Scientist: A phenylalanine sits in a loop of the target, right beside a proline. The protein is 2-amino-4-hydroxy-6-hydroxymethyldihydropteridine pyrophosphokinase from Bacteroidaceae, and the binder is an 83-residue minibinder.

Target sequence: MIYTISIGSNKHRKDNLALARRRLSELFPDICFSVEEETEPLFLHHSYLFSNQVARFVSDCQAKEIISLLKAIEREAGRTAEEKKQEIVRLDIDLLSCDSVIYKPEDLKRDYIVRGLKQLSPDNCG

Starting binder: SSLERLPRFIRRHARLVRAFVREAAAGDPEGERRRRRLRRLIREYVRRLVRLYLRAAEEGGELSDADFRELERFLREAAEVVA

Folding the sequences together gives this model.
């Protein structure tokens, strides 16, 4: 199965994206990452800048195992109740697709997702 | 021996596993049976890693020496395919 995921952070962005990249690379040695991009979130009360990446990897794991793994990695970054109220996101990692199954159709409309997925097409990913 | 042991194991073998991935991705028609076998071994190794990671993340779960011996077995089998 071919998986695509998004990775985002608006707090300690460099360190938290590096945490995600390290864990995912340790577990999925064929993983490819798009170039990290900075974006402004349109749907939050606060205008915190995000750093974002998209990634693609191949795994025989079931989608629910992948989702559980992504949540476990998010928990390593931590988040307090105060941070949640302030819309602080240390790390969000979302499952976008598994082969032809789309999990986050609204996210696929975002420019940085579109650009990231194009970088990861079979013709471009090495 | 806990959550730190698995990341250390993975880091110790990371260069080797990346070499296996590169070998499995080679596109020439010769050795395709060997590359298919190598790809299967890599997928089994990754699948086992994910399961161990999830177990270790649960309430401070513990991993045994047998778990790491199984990971080492996959790596040895892959090395034999490449050799």
């Amino acid at each position: 199965m071919i998986y695509t995921i998004s990775i985002g952070s608006n707090k300690h962005r460099k360190d938290n994206l590096a945490l995600a990249r390290r864990r995912l690379s340790e577990l999925f040695p064929d993983i490819c990452f798009s170039v990290e991009e900075e974006t402004e979130p349109l749907f939050l009360h606060h205008s915190y800048l995000f750093s974002n990446q998209v990634a693609r990897f191949v795994s025989d794991c079931q989608a629910k195992e992948i989702i559980s793994l992504l949540k476990a990695i998010e928990r390593e970054a931590g988040r307090t109740a105060e941070e949640k109220k302030q819309e602080i996101v240390r790390l969000d990692i979302d499952l976008l697709s598994c082969d032809s199954v789309i999990y986050k159709p609204e996210d696929l409309k975002r420019d940085y997702i579109v650009r990231g997925l194009k970088q990861l097409s079979p013709d471009n990913c090495g | 021996s806990s959550l730190e042991r698995l990341p250390r194991f993975i880091r110790r073998h990371a260069r080797l596993v990346r070499a296996f991935v590169r070998e499995a991705a080679a596109g020439d028609p010769e050795g395709e049976r060997r590359r298919r076998r190598l790809r299967r071994l890599i997928r089994e190794y990754v699948r086992r890693l994910v399961r161990l990671y999830l177990r270790a993340a649960e309430e401070g779960g513990e991993l045994s020496d047998a778990d790491f011996r199984e990971l080492e077995r996959f790596l040895r089998e892959a090395a034999e395919v490449v050799a």

How do the two meet?

Colleague: Every structure and binding effect here is computed, not measured. The binder's first two helices lie across that loop pair, F28 and P29, and nearby target residues including L69, E26, D60 and E65. Each round is compared with the template, the best design so far.

Scientist: Take R47A with L49I. In helix 2, R47 rests against the target's C61, while L49 grazes its E26 and L27.

Colleague: Predicted binding is reduced. A47 only brushes C61, and I49 only brushes L27. Losing the long arginine side chain may cost packing, but either substitution could be responsible.

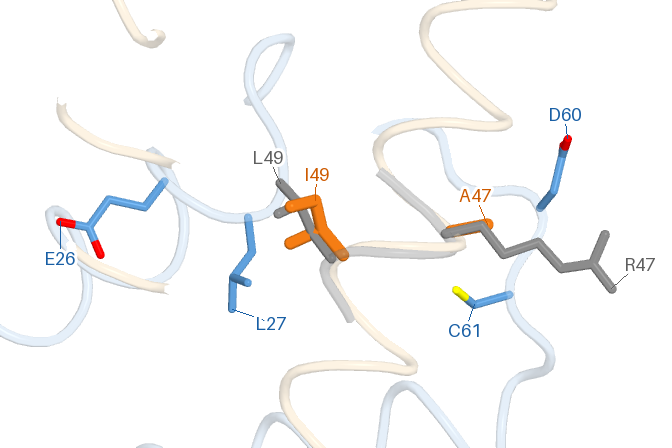
R47A and L49I near target E26, L27, D60 and C61, with old side chains gray, new ones orange and target residues blue. Only one of the repeated predictions is pictured each time, with dashes for its possible hydrogen bonds; the text counts only contacts that most of the models share.

Scientist: What about L49F alone, putting a ring where leucine skims the target's E26 and L27?

Colleague: That is expected to be a much weaker binder, and no reliable pose emerges. The ring may be awkward here, though such light original contacts explain little.

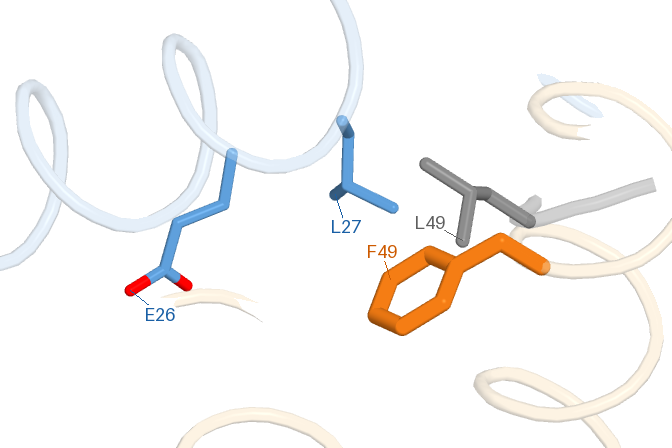
L49F beside target E26 and L27.

Scientist: V82D adds a charge in helix 3, where valine has no lasting contact with the target.

Colleague: Predicted binding is essentially unchanged, so the template stays. The binder's R43 picks up the target's V58, but D82 makes no steady contact, which probably explains the tolerance.

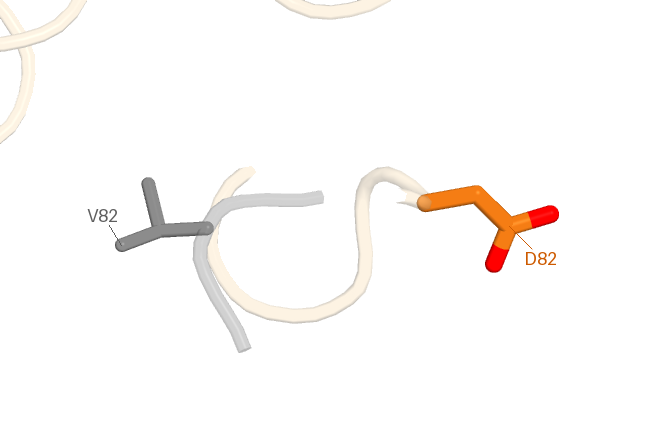
V82D, with the old binder laid onto the new pose and no target residue close enough to draw.

Scientist: And Y53K? This helix 2 tyrosine lies against the target's R23 and L69 and hydrogen-bonds to its E76.

Colleague: Predicted binding is sharply reduced, with no dependable pose. Lysine could in principle pair with E76, but it probably cannot replace a broad ring against L69, and it brings positive charge toward R23.

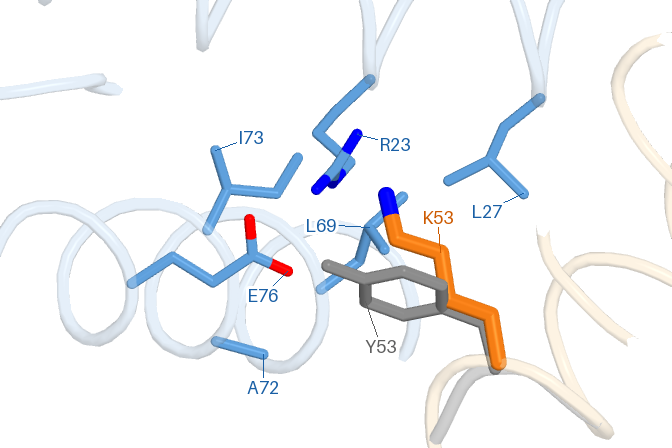
Y53K laid onto the earlier pose, near target R23, L69 and E76.

Scientist: Next, I10Y with R43L. I10 in helix 1 leans on the target's E26, and R43 in helix 2 packs and forms a salt bridge with its D60.

Colleague: The pair is expected to make a far weaker binder, and its placement is uncertain. Leucine cannot keep the salt bridge and tyrosine may crowd E26, but their effects can't be separated.

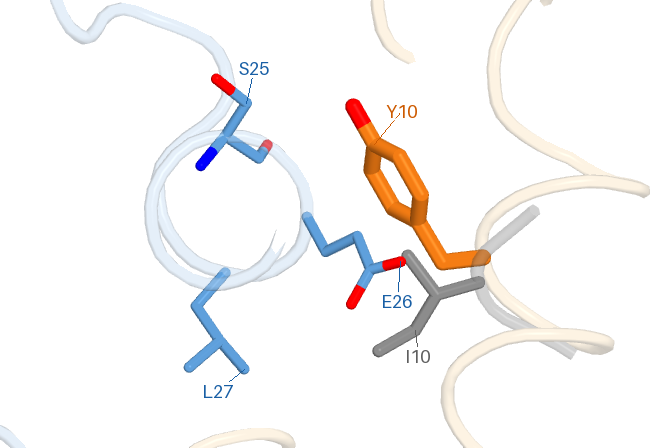
I10Y laid onto the earlier pose, near target S25, E26 and L27.

Scientist: How does E44A fare? That helix 2 glutamate has no steady target contact.

Colleague: Predicted binding is improved, and this becomes the template. A44 makes no steady contact either, so the interface offers no explanation. Alanine may favor the helix, or removing a negative charge may suit this rather acidic site.

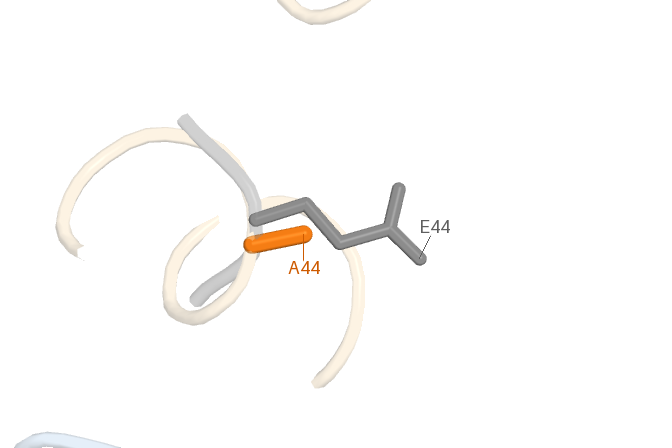
E44A, with no target residue close enough to draw.

Scientist: Now R47P with L49F. R47 currently lies against the target's D60 and C61, and L49 still grazes its E26 and L27.

Colleague: This is expected to be a weaker binder. P47 keeps both neighbors and F49 brushes L27. The binder's R39 gains a salt bridge to target D30, and its I42 reaches target P29. However, binder residues V21, V46 and V50 lose their packing on D30, P29 and F28, respectively. Proline may distort the helix and shift the fit. F49 does find a pose here, so its effect seems to depend on context.

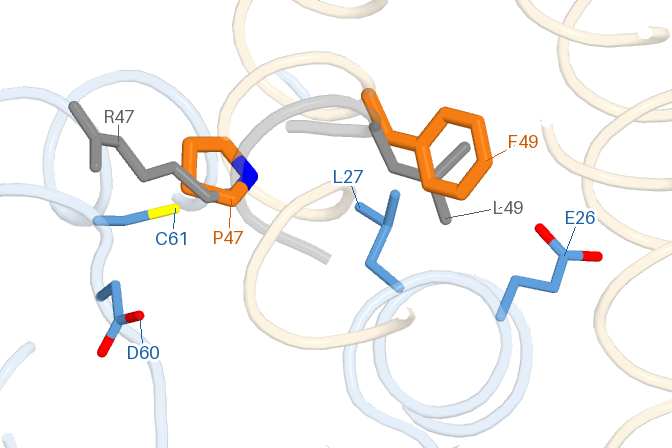
R47P and L49F near target E26, L27, D60 and C61.

Scientist: What happens with V50F? This helix 2 valine nestles among the target's F28, C61 and L69.

Colleague: Predicted binding is greatly reduced, and no convincing pose remains. Those three neighbors likely form a snug hydrophobic hollow without room for a ring.

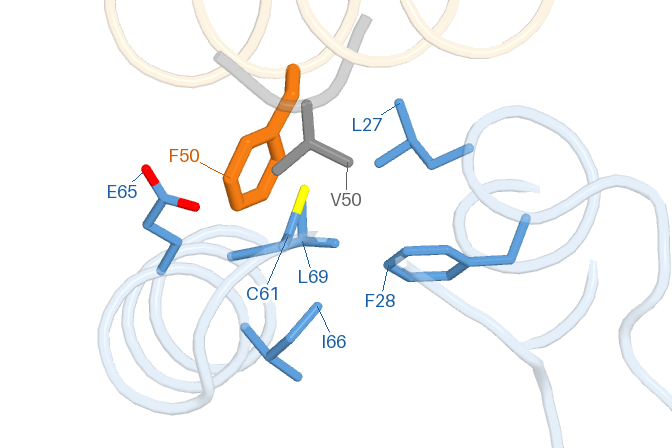
V50F among target F28, C61 and L69.

Scientist: R33A removes a helix 2 arginine that has no consistent contact with the target.

Colleague: Predicted binding stays about the same, and the substitution isn't kept. A33 also stays clear of the target. The binder's V21 loses contact with target D30, apparently at little cost.

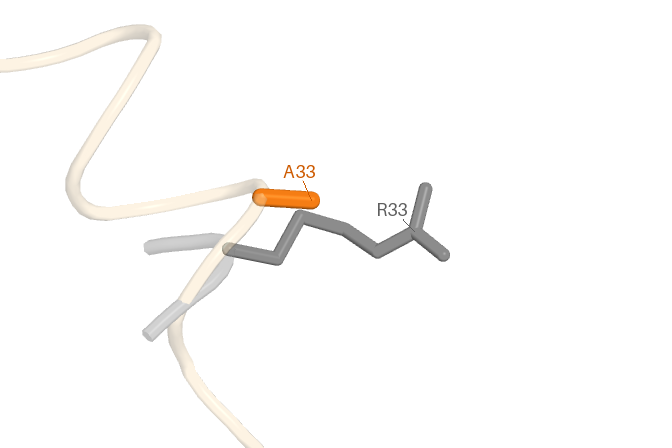
R33A, with no target residue close enough to draw.

Scientist: And L54E, where the helix 2 leucine covers the target's S68 and L69?

Colleague: A much weaker binder is expected, with no trustworthy pose. A carboxylate is costly to bury against leucine, and the target's nearby E65 may repel it too.

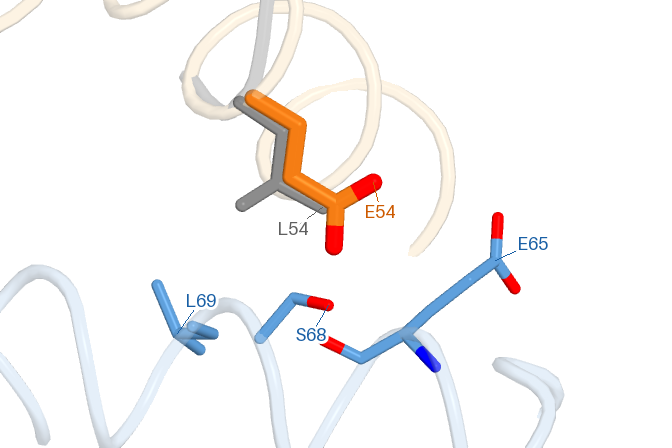
L54E laid onto the earlier pose, near target E65, S68 and L69.

Scientist: Consider I10K with R51N. I10 rests on the target's E26, and R51 in helix 2 forms a salt bridge with its E65.

Colleague: Together they leave predicted binding heavily reduced and the pose unresolved. Asparagine is neutral and cannot keep that bridge, while lysine gives up isoleucine's branched hydrophobic surface. Either or both could matter.

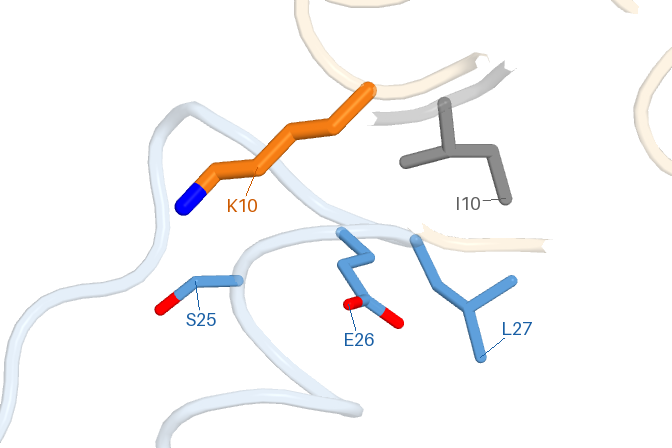
I10K near target S25, E26 and L27.

Scientist: P7R changes a proline early in helix 1 that holds no steady target contact.

Colleague: This is expected to be a stronger binder, and it becomes the template. R7 forms a salt bridge with the target's E76 and lies against its R23, despite their like charges. The binder's Y53 loses its hydrogen bond to E76, and its R11 is no longer close to the target's positive R22. The new bridge and packing plausibly outweigh the costs.

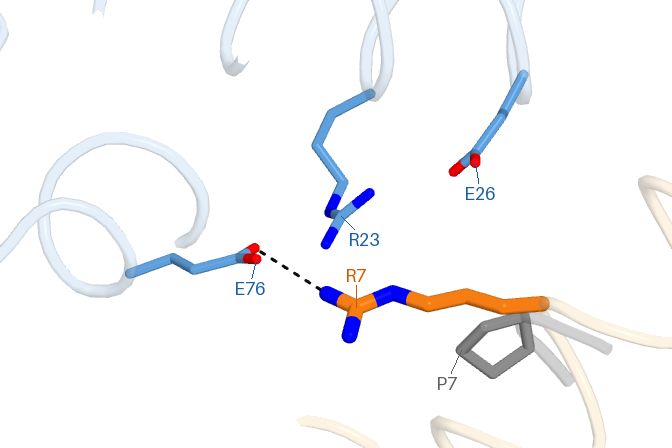
P7R near target R23, E26 and E76.

Scientist: What about R47L alone, replacing the arginine that lies along the target's D60 and C61?

Colleague: Predicted binding is strongly reduced, and the binder has no reliable placement. Arginine's long stem and positive tip probably suit this spot between acidic residues. Why leucine fares worse than the pairs containing alanine or proline is unclear.

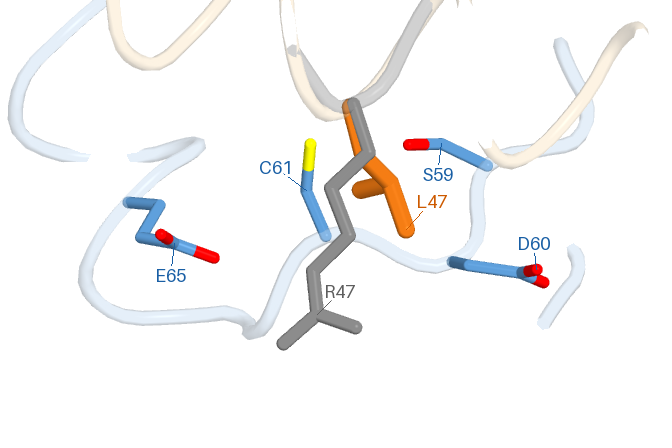
R47L laid onto the earlier pose, near target D60, C61 and E65.

Scientist: Then R47E with R51K? R47 contacts the target's D60 and C61, and R51 pairs with its E65.

Colleague: Expect a weaker binder. K51 preserves the salt bridge, while E47 keeps C61 but loses D60. Repulsion between the acids is a reasonable suspect, though the lysine may contribute.

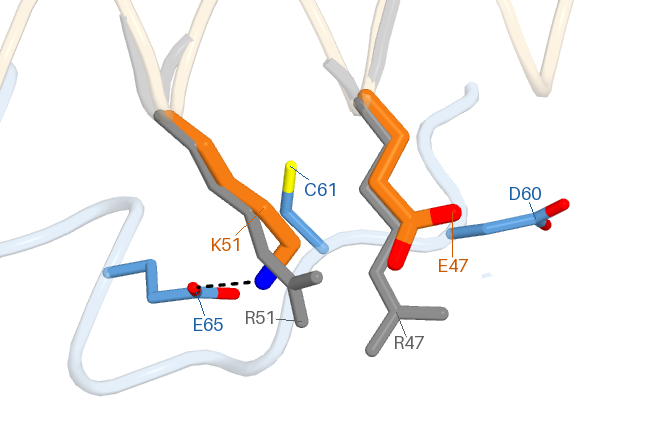
R47E and R51K near target D60, C61 and E65.

Scientist: L63V shortens a binder loop residue with no lasting target contact.

Colleague: Predicted binding is effectively unchanged, and the template stands. V63 makes no steady contact either. The binder's R11 comes near the target's like-charged R22 and R23, with no evident penalty.

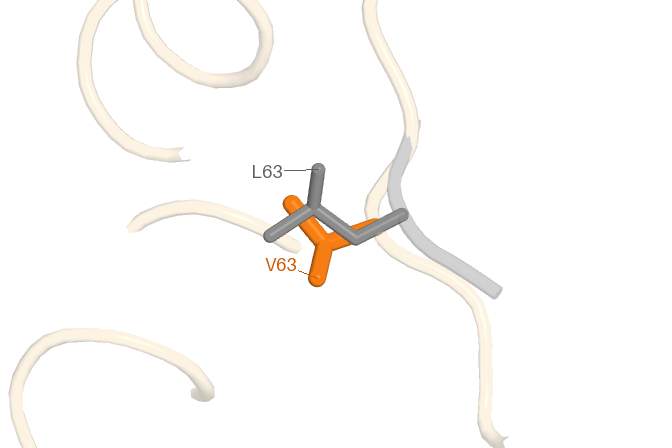
L63V, with no target residue close enough to draw.

Scientist: How about Y53F with L54M? Y53 now sits against the target's L27 and L69, and L54 against its S68 and L69.

Colleague: Conservative as they look, they are expected to give a far weaker binder, without a credible pose. Y53 had already lost its hydrogen bond to E76, so that cannot explain it. Packing around L69 may need precise shapes, but neither substitution is isolated.

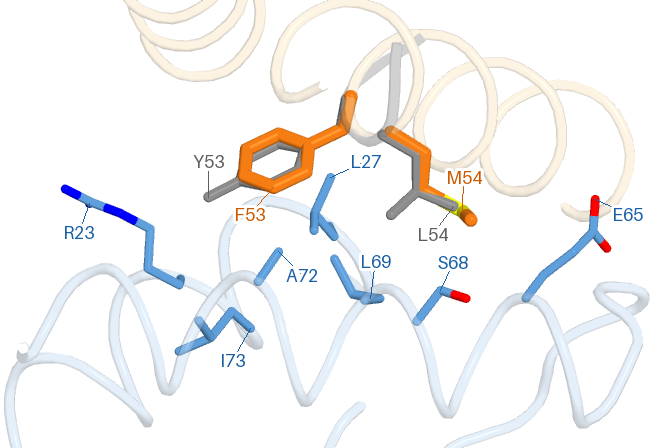
Y53F and L54M laid onto the earlier pose, near target L27, S68 and L69.

Scientist: V50I adds one carbon to the valine among the target's F28, C61 and L69.

Colleague: Predicted binding is markedly reduced. I50 keeps all three neighbors, but the binder's R47 comes away from target D60. As with phenylalanine, the hollow seems too tight, and even one carbon may push the helix outward.

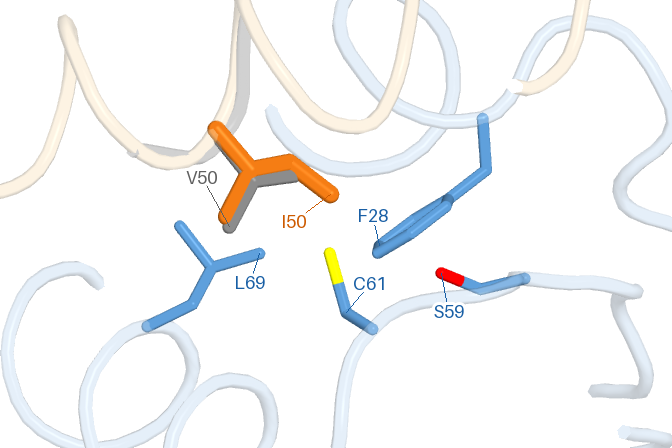
V50I among target F28, C61 and L69.

Scientist: And A14L with V21A, both in helix 1? A14 has no steady contact, and V21 rests on the target's P29.

Colleague: Predicted binding is improved, making this the template. L14 reaches the target's E26, and A21 still touches P29. The binder's R18 gains a hydrogen bond to the backbone of target S25, and its R47 gains a salt bridge to target E65, although its R11 approaches the like-charged R23. A larger side chain at one spot and a smaller one farther along may seat the helix better, but neither can be credited alone.

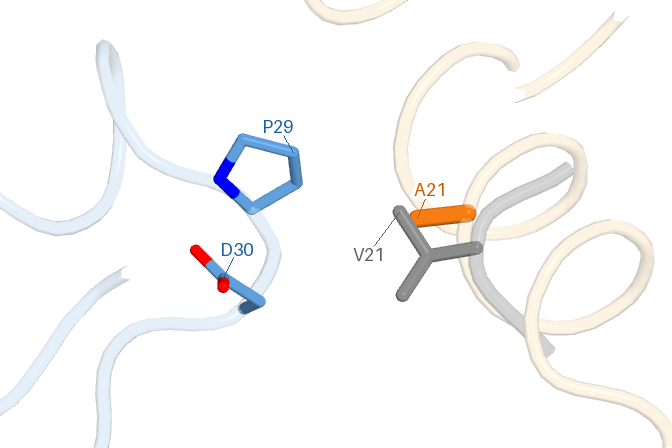
V21A near target P29 and D30.

Scientist: Which design comes out best overall?

Colleague: The one carrying E44A, P7R, A14L and V21A. It is expected to be a much stronger binder than the start, and its interface is confidently predicted.

Final binder: SSLERLRRFIRRHLRLVRAFAREAAAGDPEGERRRRRLRRLIRAYVRRLVRLYLRAAEEGGELSDADFRELERFLREAAEVVA

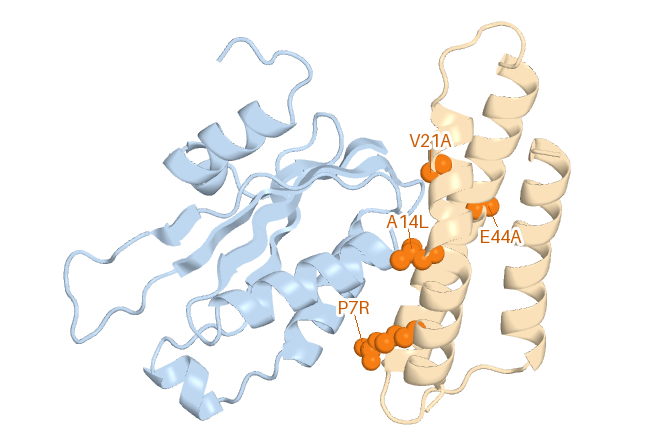
The final complex, with the target pale blue, the binder pale orange and side chains that differ from the start as orange spheres.

Scientist: So what does this target want from a binder?

Colleague: The predictions favor a closely fitted hydrophobic center on helix 2: a small valine at 50 against the target's F28, C61 and L69, with tyrosine at 53 and leucine at 54 also covering L69. The binder's V46, V17 and A21 pack around target P29, its L49 meets L27, and its I10 and L14 lie against E26.

Around that center, they favor long, positive side chains facing the target's acids: R7 to E76, R11 to E26, R47 and R51 to E65, and R43 and R47 along D60. Support is firmest for R7 and R47, each changed on its own. Away from the contacts, alanine is favored over glutamate at 44, while 33, 63 and 82 tolerate the substitutions tried.

They argue against extra bulk at 50, phenylalanine at 49, lysine at 53, an acid at 54 and replacing the arginine at 47. Even similar-looking substitutions deserve caution where the binder packs around the target's L69.